Interviewer: The target is the polar-differentiation response regulator DivK from Betaproteobacteria: MGRRLLLVEDDERSRRLLVDVLGYYGFEVVSVGSGEEAIEVARRSLPDAALLDIQLPGISGFEVLAALRSMQGTDRLPILAVTASVMHEERARILEAGFDAYVPKPVNIRELTELLQRLLPESGPHDRG

The starting minibinder is: PNLPPPTPESERATEELRRELRQLFPLPGSAESQRALSRATRDFAVAEENGSPIEEEVYQNLIRAIIRIAEEQ

Predicted complex (target, then binder):
């Protein structure tokens, strides 16, 4: 229940693969191919976290970030930037813009799932008396 | 003009998909995992090139091969 992800990725094959790989690790992924669609989906139902490709056709991942942060209830929503760029200055810009983390491409699946688990509450409660 | 499989065209489609996968996921792994990935990638690319609907098993083999490599890291 608390593991719904919004994935914004314009490449259809990459989007499909990421959805199914993340689904294997127990995430419920809603995916869209554009920033405009991402904003519309989030307006109807907020995810537990968002993964935004920075380089989108149309509005960029930075513009999507700004739009999501303007919505009610998003102050603590984890929003991660996905980028092929690893340059130091771009990483600093991403974090300064208000992304909670960045995820380099190629996407290390183990590192991504561990990061999401740290940013999201554990979905399987245990030992509770 | 298109050639019948296995053809230069089907080999090109396979290599293009392999390149796309490497851009999306880091995919080093054991020799056995690499062979499984290579086979799944070829099967998927050939099915796409032939215009056939991708059978679920073909797609799931690709997903399993990717996950296997990820779990070896």
């Amino acid at each position: 229940m608390g593991r719904r992800l919004l994935l914004v990725e314009d490449d259809e094959r990459s989007r499909r693969l990421l959805v199914d790989v993340l689904g294997y690790y127990g995430f419920e992924v809603v995916s869209v191919g554009s920033g405009e669609e991402a904003i519309e989906v989030a307006r109807r139902s907020l995810p537990d976290a968002a993964l935004l490709d920075i380089q989108l056709p149309g509005i960029s991942g930075f513009e999507v970030l700004a739009a999501l942060r303007s919505m009610q209830g998003t102050d603590r929503l984890p929003i991660l930037a996905v980028t092929a760029s690893v340059m130091h200055e771009e990483r600093a810009r991403i974090l300064e813009a208000g992304f909670d983390a960045y995820v380099p491409k190629p996407v290390n699946i183990r590192e991504l799932t561990e990061l999401l688990q740290r940013l999201l509450p554990e979905s399987g409660p245990h030992d509770r008396g | 003009p298109n050639l019948p499989p296995p053809t230069p065209e089907s080999e090109r489609a396979t290599e293009e998909l392999r390149r796309e996968l490497r851009q999306l996921f880091p995919l080093p792994g054991s020799a056995e995992s690499q062979r499984a990935l290579s086979r799944a990638t070829r099967d998927f690319a050939v099915a796409e090139e032939n215009g056939s609907p991708i059978e679920e098993e073909v797609y799931q083999n690709l997903i399993r091969a990717i996950i296997r490599i990820a779990e070896e890291q």

Designer: Every structure and effect on binding here is computed, not measured.

Interviewer: Binder Y59 contacts target R16, L17 and D20, while L62 grazes target L17. Is Y59Q/L62K worse at binding than the start?

Designer: Yes, it is predicted to be far worse, so the start remains our reference, the best design so far. No reliable binding mode emerges, perhaps because both substitutions put polar groups beside a target leucine.

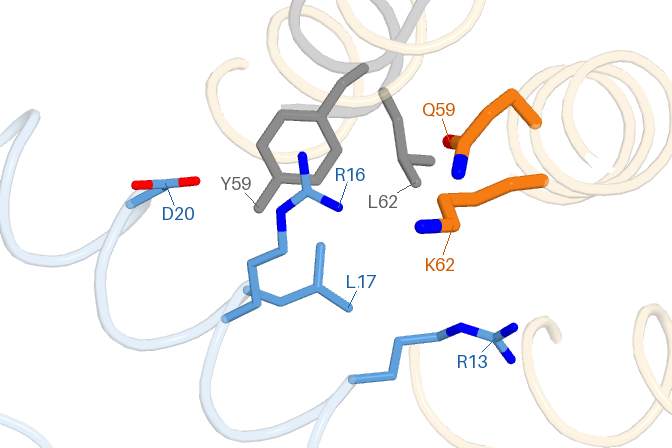
Y59Q/L62K overlaid on the earlier pose, with old side chains gray, new ones orange, and target R13, R16, L17 and D20 blue. Each close-up shows one of several predicted models, with close polar atoms joined by dashes; the description keeps to bonds found in a majority of the models.

Interviewer: Binder E48 forms a salt bridge with target R13, and I66 brushes target L17, V21 and I109. With E48Q/I66Q, does binding drop?

Designer: Yes, predicted binding drops sharply. The mutant cannot be placed reliably; losing either the charge or the hydrophobic side chain could be responsible.

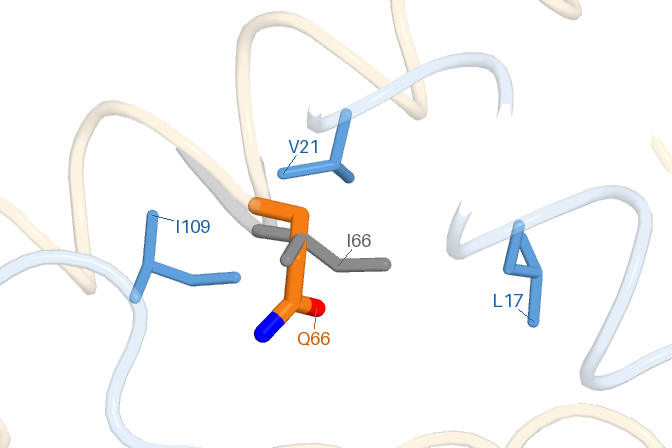
I66Q with target L17, V21 and I109.

Interviewer: Binder Y59 hydrogen-bonds to target D20 and the R16 backbone, with L62 near target L17. Does Y59D/L62W weaken binding?

Designer: Yes, greatly, in the prediction. W62 rests against target L17 and D59 pairs with target R16, but D59 is probably repelled by target D20.

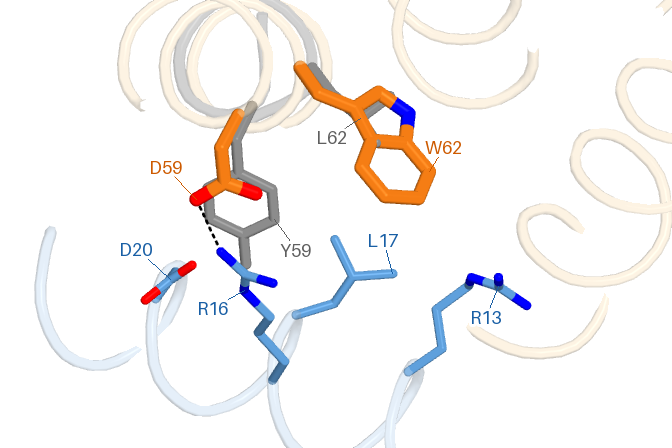
Y59D/L62W with target R13, R16, L17 and D20.

Interviewer: Binder L21 and F44 lightly touch target L17 and R13, respectively. Would L21Y/F44Q be a stronger or weaker candidate?

Designer: Much weaker, the prediction suggests. Y21 meets target L17 and Q44 skims target R16, which does not explain the loss.

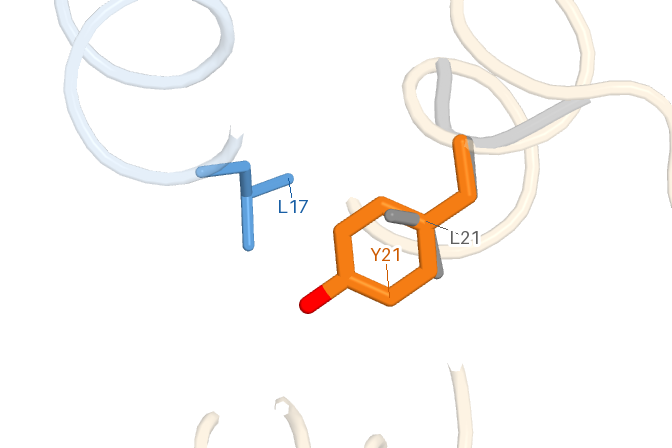
L21Y with target L17.

Interviewer: Binder V46, in helix 2, has no steady target contact; E71, in helix 3, hydrogen-bonds to target Y25. How does V46I/E71D affect recognition?

Designer: Predicted recognition improves, and this becomes the reference. I46 still has no steady contact, D71 keeps the hydrogen bond, and binder E56 gains a salt bridge with target R16. That bridge may help, but neither substitution can be credited alone.

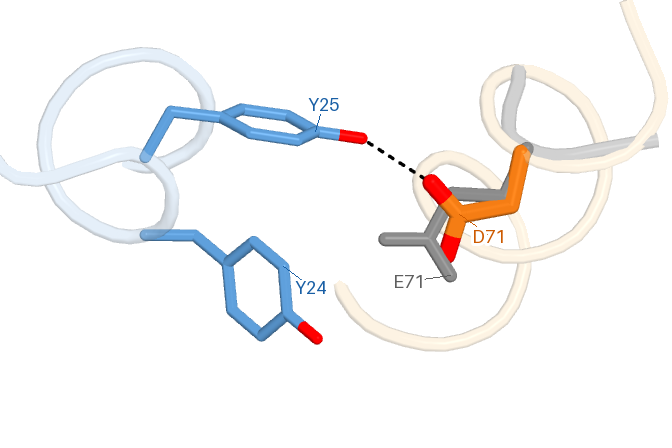
E71D with target Y24 and Y25.

Interviewer: Binder L17 lies against target R13, and I67 against target V21, Y24 and Y25. Is L17Y/I67M worse than the new reference?

Designer: Yes, far worse, as modelled. Both positions keep their partners, but D71 loses its bond to target Y25, possibly because the new shapes shift the fit.

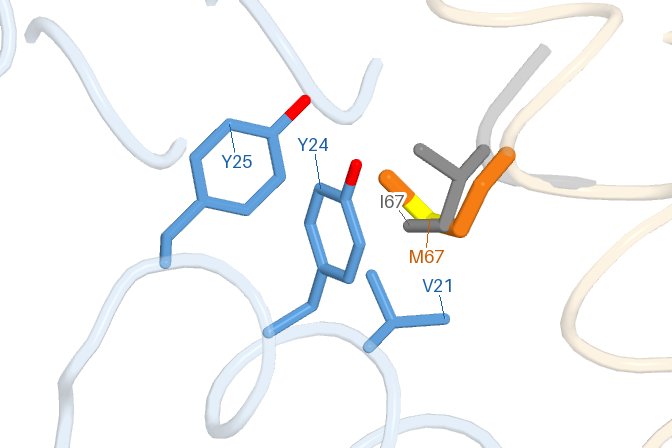
I67M with target V21, Y24 and Y25.

Interviewer: Binder E20 pairs with target R13 near D11, and loop residue F25 covers target L18, V21 and I109. Judge E20S/F25S: does binding drop?

Designer: Yes, computed binding falls steeply. S20 has no lasting contact, S25 only grazes target V107, and neighbouring contacts rearrange. Serine probably replaces neither the charge nor the hydrophobic bulk.

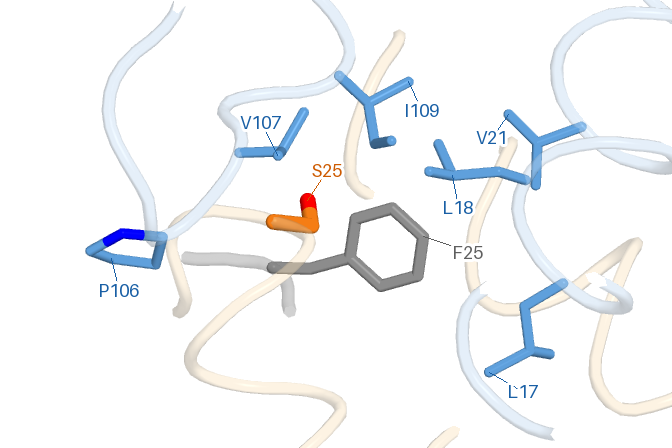
F25S with target L17, L18, V21, V107 and I109.

Interviewer: Along helix 1, binder E20 bridges to target R13 and L24 nestles against target S14, L17 and L18. Does E20Q/L24F weaken binding?

Designer: Yes, a large loss is predicted. Q20 hydrogen-bonds to target D11 and R13, while F24 leaves target L17 and reaches E9 and K105. The salt bridges from binder positions 20 and 56 disappear, which may outweigh the additions.

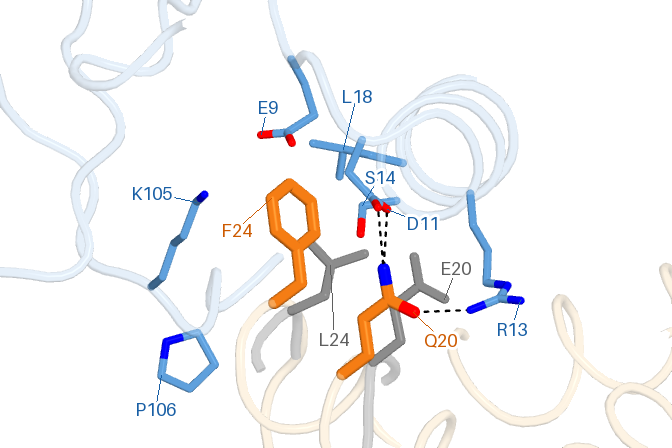
E20Q/L24F with target E9, D11, R13, S14, L18 and K105.

Interviewer: Binder L24 touches those same target leucines, and F44 now skims target R16. Would L24H/F44W be stronger or weaker?

Designer: It is expected to be much weaker. W44 leans on target R13, and H24 hydrogen-bonds to target S14 but leaves both leucines. That hydrophobic contact probably matters.

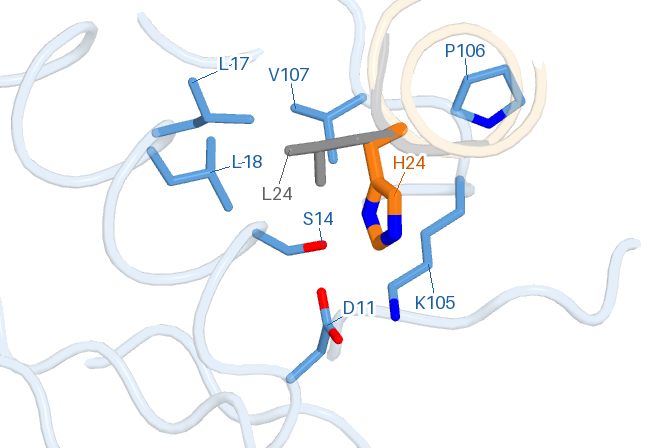
L24H with target S14, L17, L18 and K105.

Interviewer: Binder E56 pairs with target R16, and I67 sits against target V21, Y24 and Y25. What does E56M/I67L do to recognition?

Designer: Predicted recognition suffers badly, with no dependable arrangement of the complex. Methionine cannot keep the salt bridge, though leucine's different branching could also contribute.

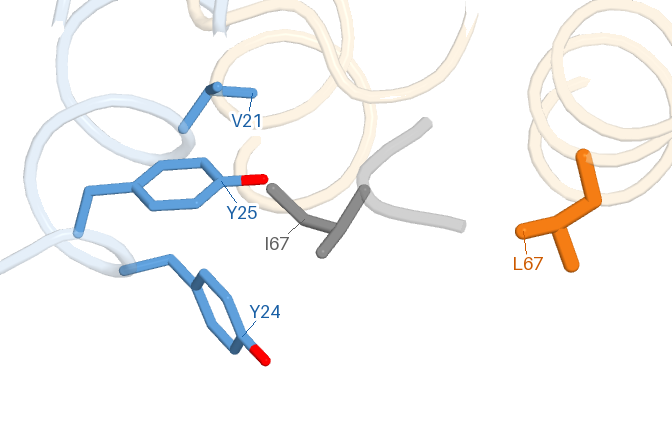
I67L overlaid on the earlier pose, with target V21, Y24 and Y25.

Interviewer: Binder Q23 brushes target K105 and P106, while I46 lacks a steady partner. Is Q23R/I46V worse than the reference?

Designer: Yes, it is predicted to be worse. Contacts at both positions are unchanged, but E56 loses its bridge to target R16, suggesting an indirect effect.

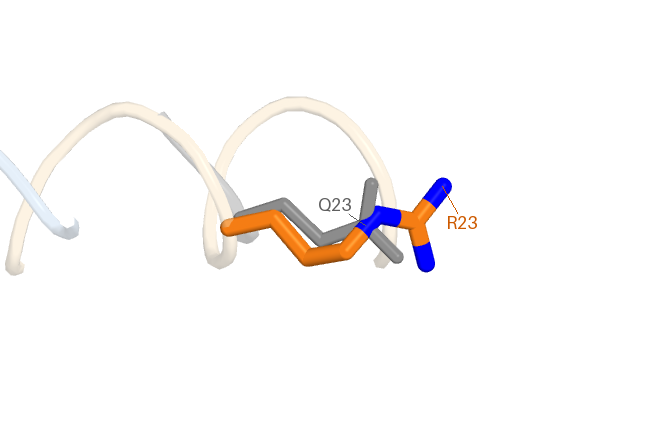
Q23R, with no target residue close enough to draw.

Interviewer: Binder P26 lies along the target's P106, V107 and N108 loop, and E55 just reaches target R16. With P26I/E55A, does binding drop?

Designer: No, predicted binding climbs, making this the reference. I26 keeps those contacts and adds a backbone hydrogen bond with target V107, plausibly because isoleucine has the backbone NH that proline lacks. Binder L21 also settles against target L17. A55 has no steady contact, but may still contribute.

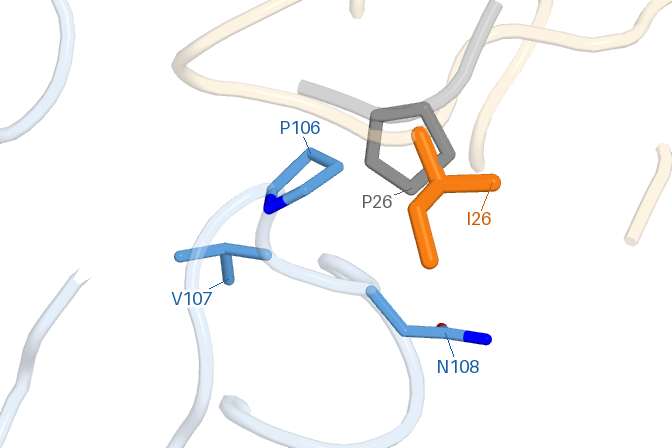
P26I with target P106, V107 and N108.

Interviewer: Binder L24 and F25 together cover target S14, L17, L18, V21 and I109. Does L24D/F25M weaken binding?

Designer: Yes, severely, as computed. D24 hydrogen-bonds to target S14, and M25 retains only target L17 and I109. Binder L21 and I67 lose contacts too, so the hydrophobic patch seems poorly covered.

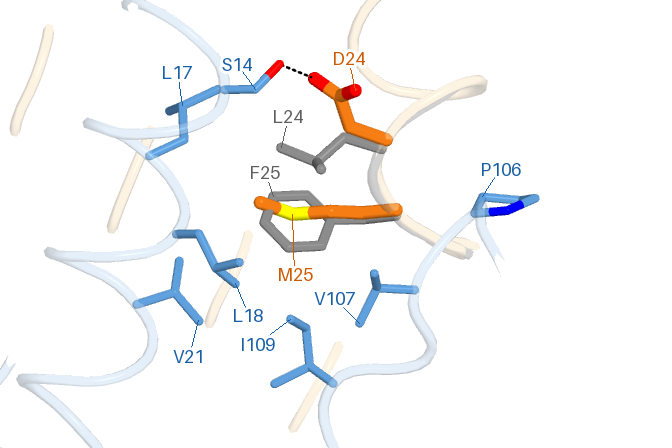
L24D/F25M with target S14, L17, L18, V21 and I109.

Interviewer: Binder I26 bonds to the backbone of target V107, whereas V58 has no regular target contact. Would I26P/V58A be stronger or weaker?

Designer: Far weaker, by prediction. Proline still touches the target loop but loses the hydrogen bond. This supports the backbone explanation, although V58A prevents a clean test.

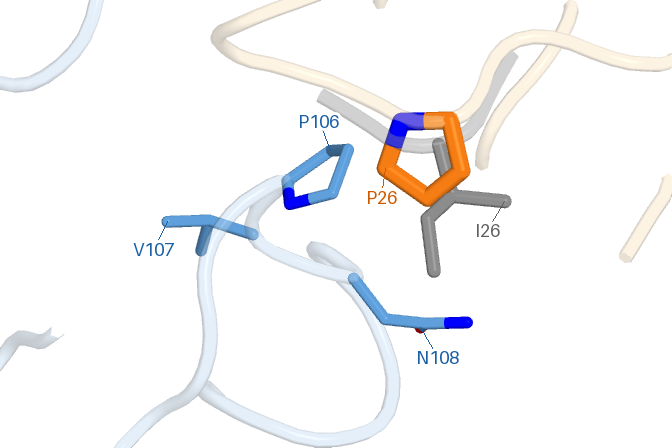
I26P with target P106, V107 and N108.

Interviewer: Binder L17 rests on target R13, and Y59 engages target R16, L17 and D20. How does recognition respond to L17Q/Y59Q?

Designer: Modelled recognition suffers greatly. Q17 makes only glancing contacts, Q59 makes no steady ones, and E56 loses its bridge to target R16. Glutamine probably lacks tyrosine's reach and broad surface.

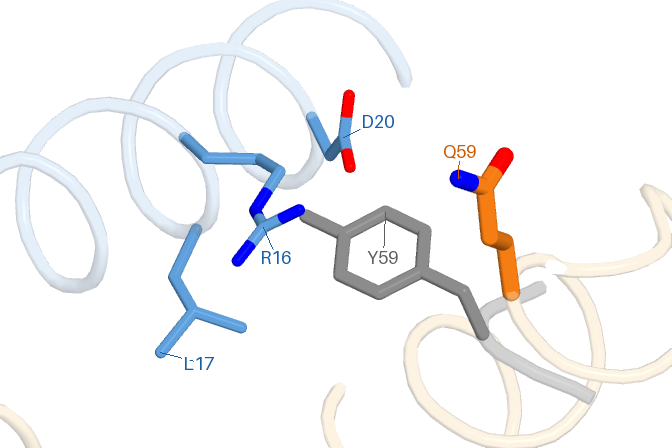
Y59Q with target R16, L17 and D20.

Interviewer: Binder L24 contacts target S14, L17 and L18, and terminal Q73 makes a backbone hydrogen bond to target R110. Is L24R/Q73V worse than the reference?

Designer: Yes, far worse in the prediction. R24 pairs with target D11 but leaves the leucines and approaches positively charged K105, probably a poor trade. V73 scarcely reaches target R110.

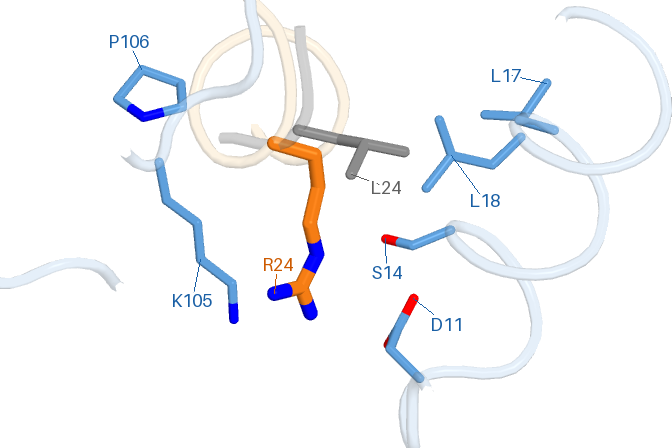
L24R with target D11, S14, L17, L18 and K105.

Interviewer: Binder E20 pairs with target R13, and Y59 spans target R16, L17 and D20. Judge E20L/Y59H: does binding drop?

Designer: Yes, predicted binding drops. L20 touches target R13 without a salt bridge. H59 hydrogen-bonds to target R16 and D20 but misses target L17, suggesting it only partly replaces tyrosine.

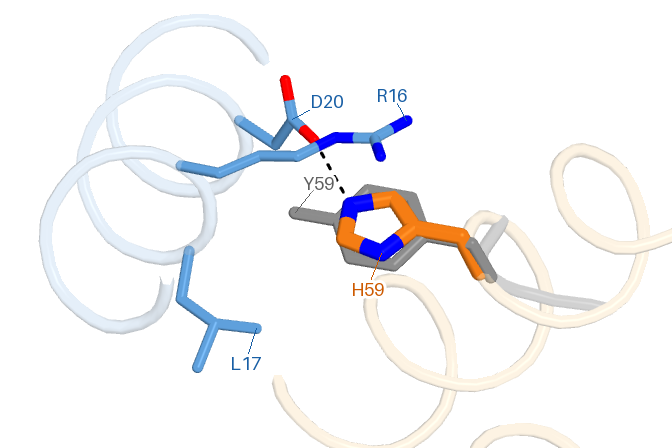
Y59H with target R16, L17 and D20.

Interviewer: Which design comes out best overall?

Designer: The one carrying P26I/V46I/E55A/E71D, which has a confidently modelled interface and is predicted to bind far better than the start: PNLPPPTPESERATEELRRELRQLFILPGSAESQRALSRATRDFAIAEENGSPIAEEVYQNLIRAIIRIADEQ

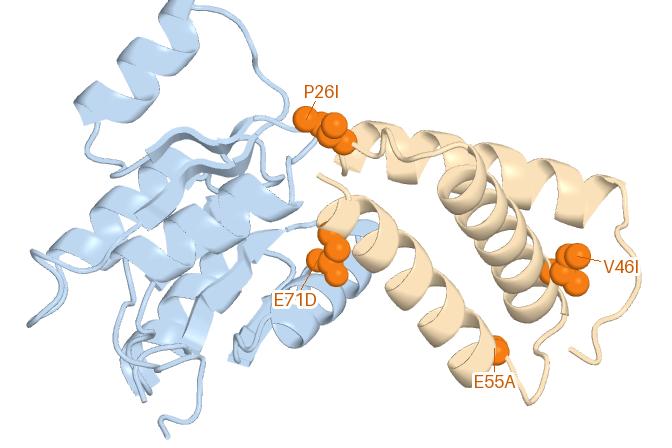
The final complex, with the target pale blue, the binder pale orange and side chains that differ from the start as orange spheres.

Interviewer: What does this target want from a binder?

Designer: The predictions favor hydrophobic side chains over target L17, L18, V21 and I109, supplied by binder L21, L24, F25 and I67. At binder position 26 they favor isoleucine, which can both rest on the target loop and bond to its backbone at V107.

Around that patch, they favor tyrosine at binder position 59 to span target R16, L17 and D20, acids at binder positions 20, 48 and 56 facing target R13 and R16, and a hydrogen-bond partner at binder position 71 for target Y25.

They disfavor polar, charged or aromatic replacements for binder L24, losing the ring at 25, proline at 26, replacing Y59 and neutralizing those acids. A new hydrogen bond or salt bridge does not appear to repay lost hydrophobic contact. Because the substitutions all come in pairs, each single-position preference remains an inference.